Scientist: The target is a predicted transcriptional regulator from Micrococcales, possibly just one domain of it.

Target sequence: MAVRRNRGELETSVLRILWSAERPLSARQIMDDFPAGAAPALTTMLTVLDRLVKKTTVTKISNGANGFVFAASAPESSFTADAMVSALSASSDRGAALLQFAGELDRQDIELLRSVLGTDEPSE

Starting minibinder: MSLEELRELRRALDEAEQRVVRVLVKLLDIAEEAGDEEAMKLVNEFAERFYDAYLRMAREIERRKEAA

This is the structural model for those sequences.
Amino acid sequence: MAVRRNRGELETSVLRILWSAERPLSARQIMDDFPAGAAPALTTMLTVLDRLVKKTTVTKISNGANGFVFAASAPESSFTADAMVSALSASSDRGAALLQFAGELDRQDIELLRSVLGTDEPSE
Amino acid sequence: MSLEELRELRRALDEAEQRVVRVLVKLLDIAEEAGDEEAMKLVNEFAERFYDAYLRMAREIERRKEAA
């Protein structure tokens, strides 16, 4: 398997598999969860897992007789929150970005944010 | 072999697995850049056999640790 295009897509697919798993998975078990015919070669899977471990996005665990298994280091919600914060931090006009973002929220999301933000007033 | 010696052997096996995998990934990159499809095939075949051997050896070490 020589193709390396879409490395980011493969990393995302691996993370989604790990977030959906109820237990840490070996490299072969992750490959088995890909749609039929879509699984990468073992070397490609090991490369992607190594990159995710170096980023601390995935944790590599020695699992006795099963060798190494892998788990997402944080839930998908934490990954999403980090991405949102990073995008905002990269903006030269955070106020404008926040206004546009708020305008895209539906009522349930606004109510959820209100309940979290409105219940706690920073005292420091 | 003592439980402590088995634990040391397992750590060494795991370290070797990690080093071999990293080298194989780099060799695959080199073969791909060179357009050497036979080298790519050989690297992939070696990786498959090495990984199976690693798991087999890890399983045996763990069995001995449980018996110790």
């Amino acid at each position: 398997m020589a193709v390396r295009r879409n490395r980011g897509e493969l990393e995302t697919s691996v993370l989604r598999i790990l977030w959906s798993a109820e237990r840490p998975l070996s490299a072969r078990q992750i490959m088995d969860d890909f749609p039929a015919g879509a699984a990468p070669a073992l070397t490609t899977m090991l490369t992607v897992l190594d990159r995710l471990v170096k980023k601390t996005t995935v944790t590599k665990i020695s699992n006795g007789a099963n060798g190494f298994v892998f788990a997402a280091s944080a839930p998908e919600s934490s990954f999403t929150a980090d991405a949102m914060v990073s995008a905002l931090s990269a903006s030269s006009d955070r106020g404008a970005a926040l206004l546009q973002f708020a305008g895209e929220l539906d009522r349930q999301d606004i109510e959820l944010l209100r309940s979290v933000l409105g219940t706690d007033e920073p005292s420091e | 072999m003592s439980l402590e010696e088995l634990r040391e052997l397992r750590r060494a096996l795991d370290e070797a697995e990690q080093r071999v995998v990293r080298v194989l990934v780099k060799l695959l990159d080199i073969a791909e850049e060179a357009g050497d499809e036979e080298a790519m095939k050989l690297v992939n075949e070696f990786a498959e056999r090495f990984y199976d051997a690693y798991l087999r050896m890890a399983r045996e070490i763990e069995r001995r640790k449980e018996a110790a």

How does the binder sit?

Colleague: All structures and binding outcomes here are computed, not measured. Two binder helices meet the target. On the first, R10, D14, E17 and Q18 reach the target's strands at K60, S62, G64 and F68, while V21, R22 and V25 face its helical L46, D50 and T47. On the second, N44 hydrogen-bonds to target T43, E48 and D52 pair with target R28, and Y51 lies against target R28, L42 and L46. Binder Y54, R59 and E62 cover the target's stretch from G64 to F68.

Scientist: What does the first candidate, V25T+N44D, do?

Colleague: Predicted binding is essentially unchanged. Binder T25 adds a hydroxyl that hydrogen-bonds to target T47. Binder D44 keeps the hydrogen bond to target T43, which binder A47 now also touches. The starting sequence remains the working design.

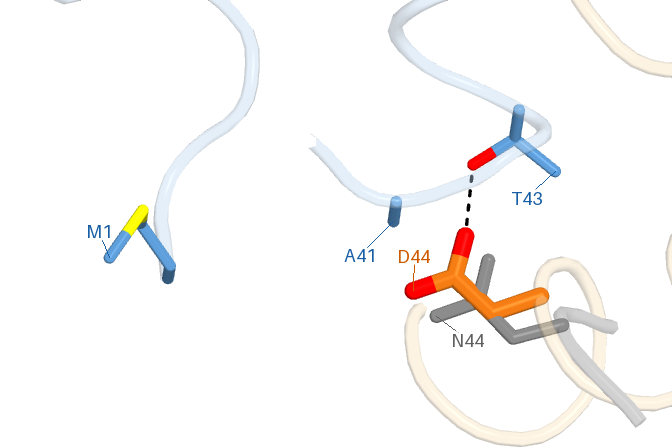
Close-up of N44D with target M1, A41 and T43, showing the old side chain in gray, the new in orange and target residues in blue. Throughout, dashed lines are the polar contacts of just the one model drawn; some don't hold up in repeat predictions, and the text doesn't count them.

Scientist: And N44D+R59L?

Colleague: The pair is predicted to be tolerated, but isn't kept. Aspartate can accept a hydrogen bond as asparagine can, and the bond to target T43 persists. The shorter leucine only grazes target A65, suggesting that arginine's contact there matters little.

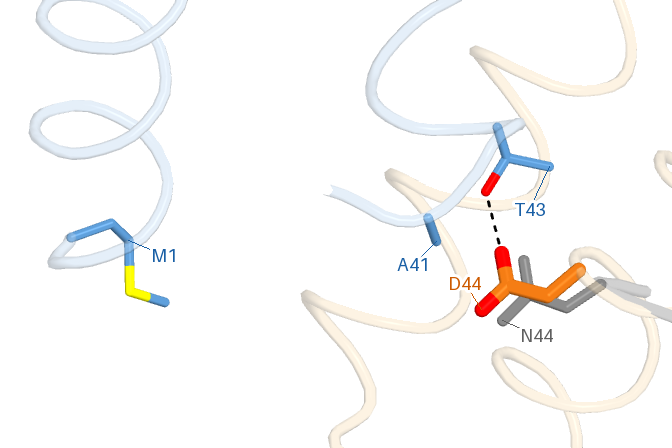
N44D with target M1, A41 and T43.

Scientist: What about Q18G+Y54R?

Colleague: Predicted binding is weaker. Both original side chains rest on target F68, and the tyrosine also covers G67. Glycine removes a side chain and can loosen a helix, while arginine replaces a ring with a charge. Either could be responsible, and the model can't place this binder reliably.

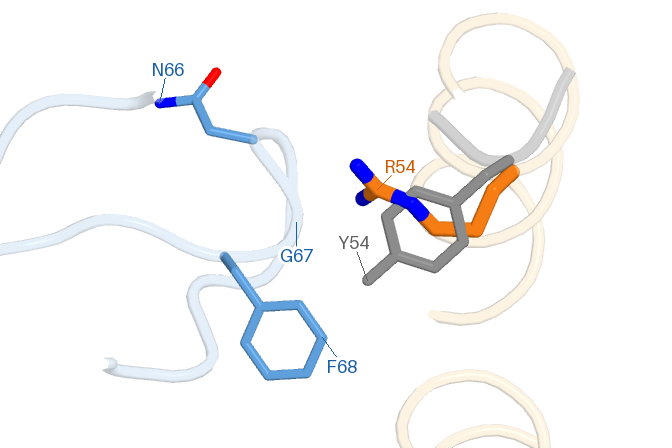
Y54R with target N66, G67 and F68.

Scientist: How does D52S+A58F fare?

Colleague: It is far less likely to bind, by the model. Serine can't supply aspartate's salt bridge to target R28, and phenylalanine may crowd target G64 and A65, which alanine only brushes. Without a dependable pose, those remain inferences.

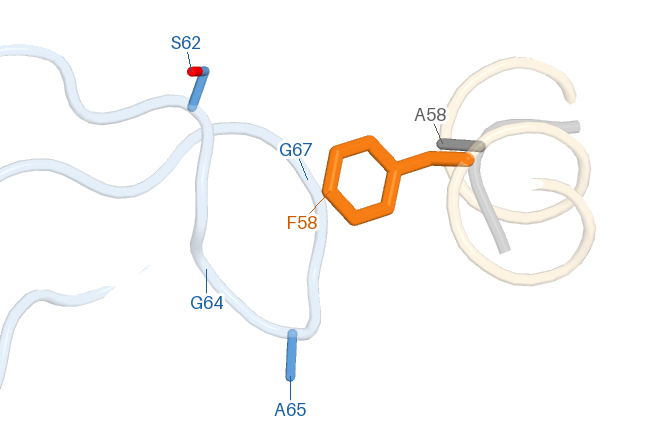
A58F with target S62, G64, A65 and G67.

Scientist: Next is R59I+E62Y.

Colleague: That is predicted to be damaging. The original residues lie against target A65, with the glutamate also on G64. A branched side chain and a large ring might fit this turn poorly, but the placement is too uncertain to say.

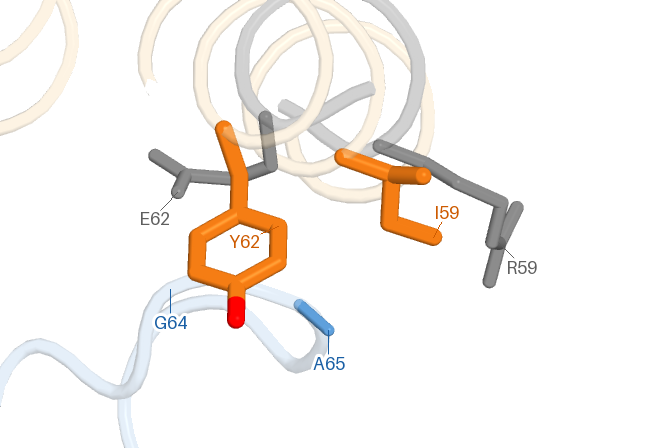
R59I and E62Y with target G64 and A65.

Scientist: What happens with L28R+A47R?

Colleague: Predicted binding is much weaker, and no trustworthy pose emerges. Binder L28 and A47 both skim target T43. Arginines may be too large there, or unwelcome beside an arginine-rich target surface.

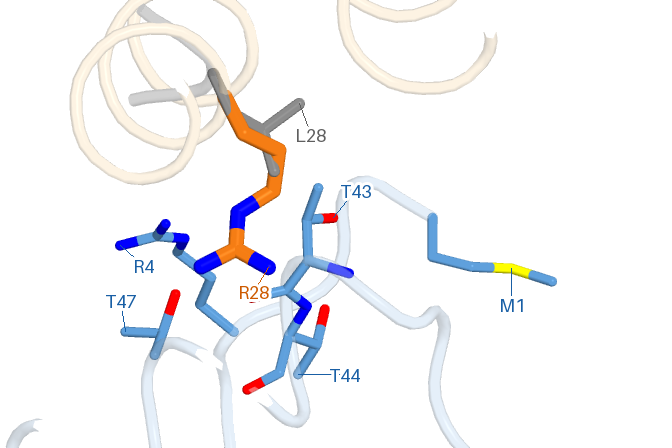
L28R, laid onto the earlier design's pose, with target M1, R4, T43, T44 and T47.

Scientist: And E33D+M40E?

Colleague: The model finds it about equally likely to bind. Neither position holds a lasting contact with the target, before or after, which probably explains the indifference. The working design stays.

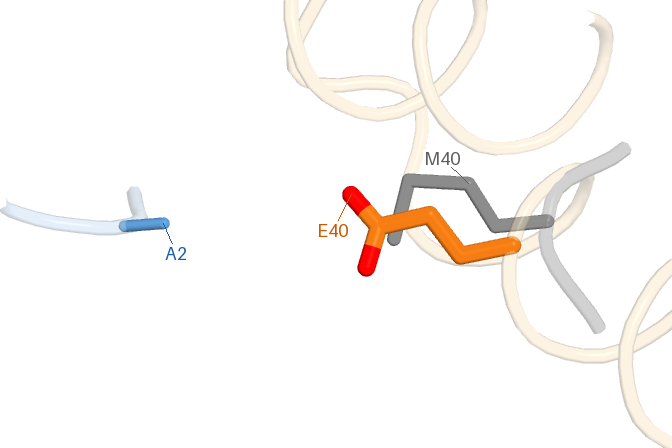
M40E with target A2.

Scientist: What of D29Y+D52Q?

Colleague: It is predicted to be severely damaging. Glutamine lacks the charge that pairs binder D52 with target R28, and binder D29 has no stable partner in the working design. Removing both acids may hurt against a basic surface, though the unresolved pose can't confirm it.

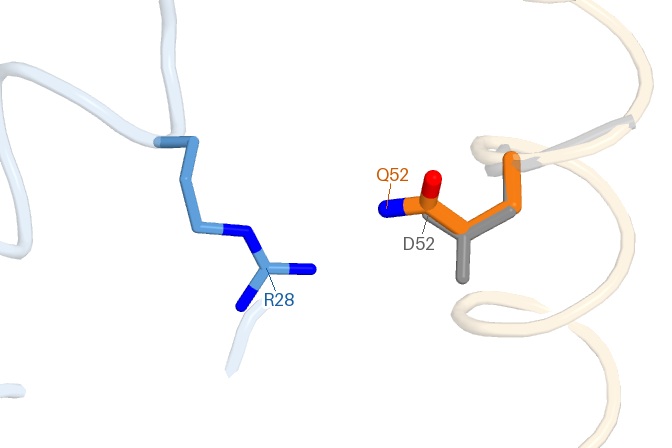
D52Q with target R28.

Scientist: Then L55E+E62D?

Colleague: By the model, binding is less likely. Binder L55 lightly meets target A65, N66 and G67, where a charge may be poorly accommodated. Aspartate also has less reach than E62 toward target G64 and A65. The arrangement is uncertain, and the starting sequence is still the working design.

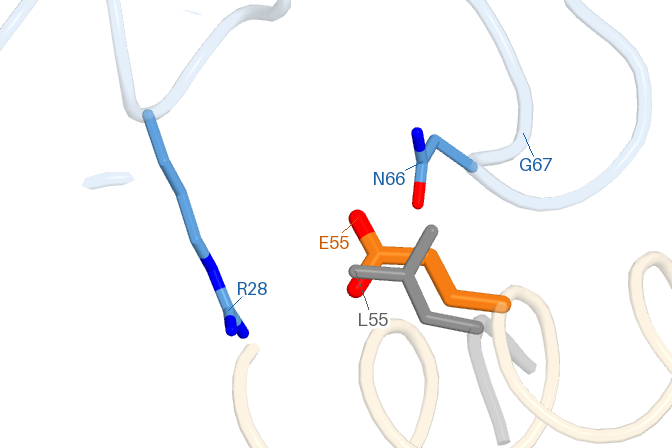
L55E with target R28, N66 and G67.

Scientist: What does Q18T+V43L give?

Colleague: Predicted binding is stronger, and this becomes the working design. Threonine gives up glutamine's packing on target F68, only brushing it and K60. Binder L43 just reaches target T43, and binder L28 now settles against that residue. Snugger packing there may help, but neither substitution can take sole credit.

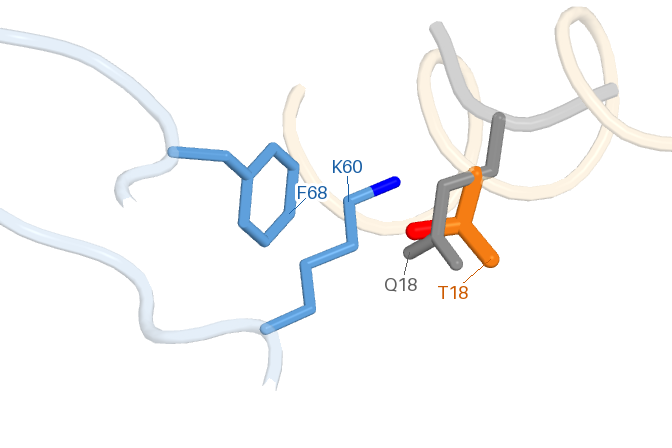
Q18T with target K60 and F68.

Scientist: From there, Y51F+D52Q?

Colleague: The pair is predicted to be damaging. Without its hydroxyl, the ring at binder position 51 trades target R28 and L42 for L46, while glutamine loses the salt bridge to target R28. Releasing that arginine at both positions plausibly explains it.

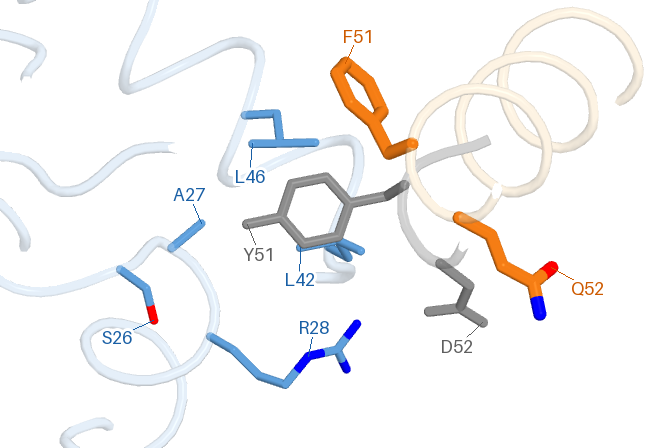
Y51F and D52Q with target S26, A27, R28, L42 and L46.

Scientist: How about T18E+M40A?

Colleague: Predicted binding weakens. Glutamate gains a salt bridge to target K60 and rests on F68, while binder position 40 stays out of contact. These contacts don't explain the decline, so a new salt bridge is no guarantee of improvement.

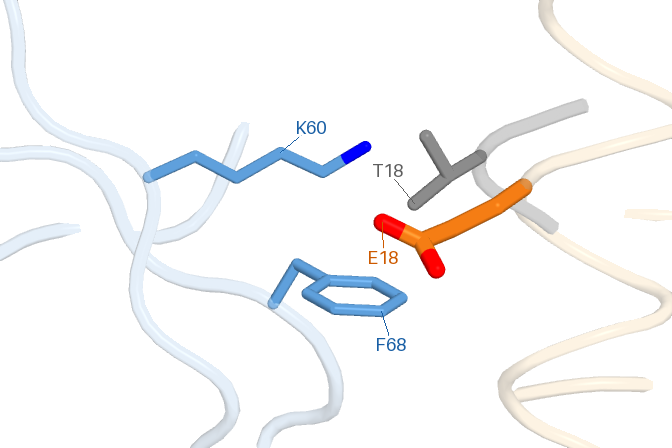
T18E with target K60 and F68.

Scientist: And D52E+A58T?

Colleague: It is predicted to be tolerated, and the working design stands. Glutamate drops the salt bridge to target R28, threonine nestles against target A65, and binder R10 loses its packing on target G64. That bridge therefore seems dispensable here. Perhaps keeping a negative charge is enough, or the threonine compensates.

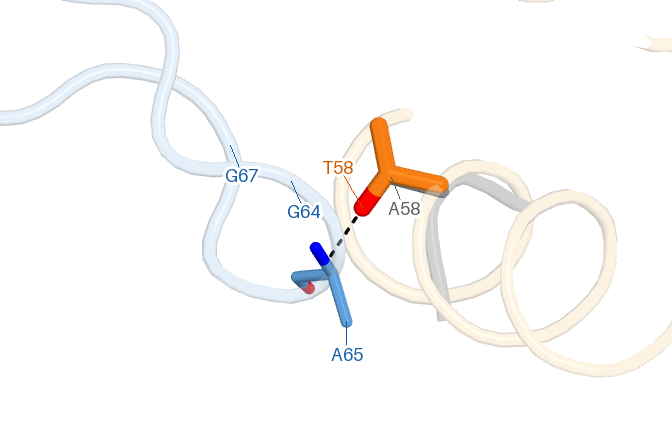
A58T with target G64, A65 and G67.

Scientist: What comes of L28V+Y51W?

Colleague: It is less likely to bind, by the model. Valine keeps leucine's contact with target T43, but tryptophan leaves target R28 and L42 for L46, as phenylalanine does. Binder E32 gains a salt bridge to target R7, and binder N44 bonds to the backbone of target L42 and T43. Those gains apparently can't offset losing the tyrosine.

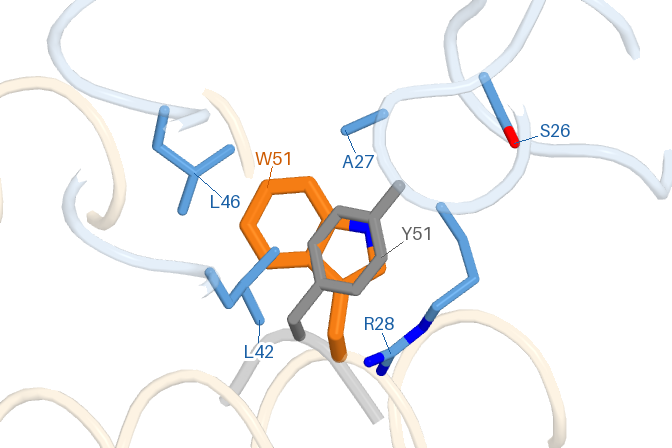
Y51W with target S26, A27, R28, L42 and L46.

Scientist: What about V25T+N44D again, now alongside Q18T+V43L?

Colleague: Here it is predicted to be advantageous, and it joins the working design. Binder T25 hydrogen-bonds to target D50, which valine cannot do, and lies against target T47 and R51. Binder D44 holds target T43 through a backbone hydrogen bond. Binder V21 and R22 close in on target D50, and binder D29 pairs with target R51, though binder L28 eases off T43. The first helix seems better seated, and the same substitutions evidently depend on their background.

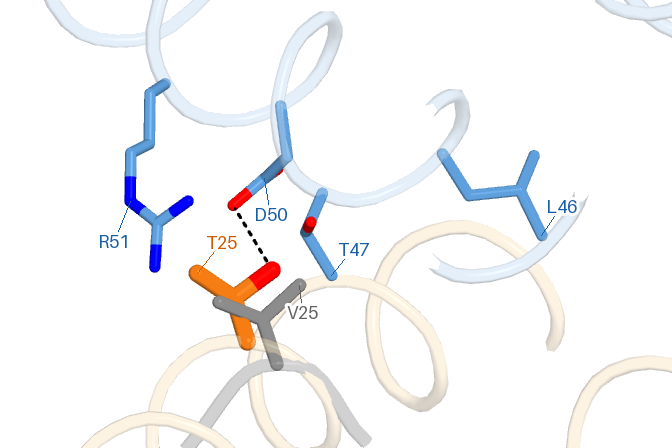
V25T with target L46, T47, D50 and R51.

Scientist: And L28V+F50M?

Colleague: Predicted binding is stronger, so both are carried forward. The compact valine sits against target T47, which leucine only skims, and flexible methionine just reaches target L46. Binder L24 gains contact with target T43 and binder E48 bridges to target R28, while binder D44 loses its backbone bond and packing at T43. Valine's success here suggests tryptophan is the problem in L28V+Y51W, although the backgrounds differ.

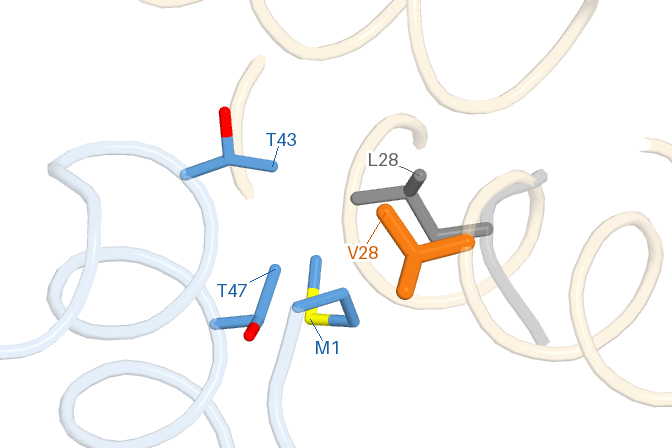
L28V with target M1, T43 and T47.

Scientist: Which design is best overall?

Colleague: That last one, carrying Q18T+V25T+L28V+V43L+N44D+F50M. Its modelled interface is confident, and it is predicted to bind far more strongly than the start.

Final sequence: MSLEELRELRRALDEAETRVVRVLTKLVDIAEEAGDEEAMKLLDEFAERMYDAYLRMAREIERRKEAA

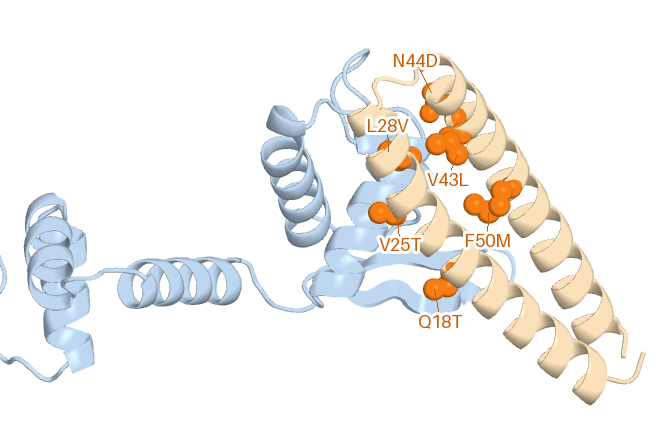
The whole final complex, with the target in pale blue, the binder in pale orange and side chains that differ from the start as orange spheres.

Scientist: So what does this target want from a binder?

Colleague: The predictions favor compact side chains along the target's helix from T43 to R51: binder V21, L24, V28 and A47 for packing, with T25 and D44 hydrogen-bonding to target D50 and T43. Charges complement this, with binder D29 and E32 meeting target R7, D29 also meeting R51, and binder R22 meeting D50. Around target R28 and L42, the model prefers binder Y51 flanked by acids at 48 and 52. At the target's strands, binder R10, D14, E17 and T18 supply polar contacts, while Y54 covers target F68.

The predictions argue against arginines at binder 28 and 47, other rings at 51, neutral residues at 52, and bulky rings at 58 or 62 beside target G64 and A65. Every substitution comes paired with another, so these preferences are inferences about combinations.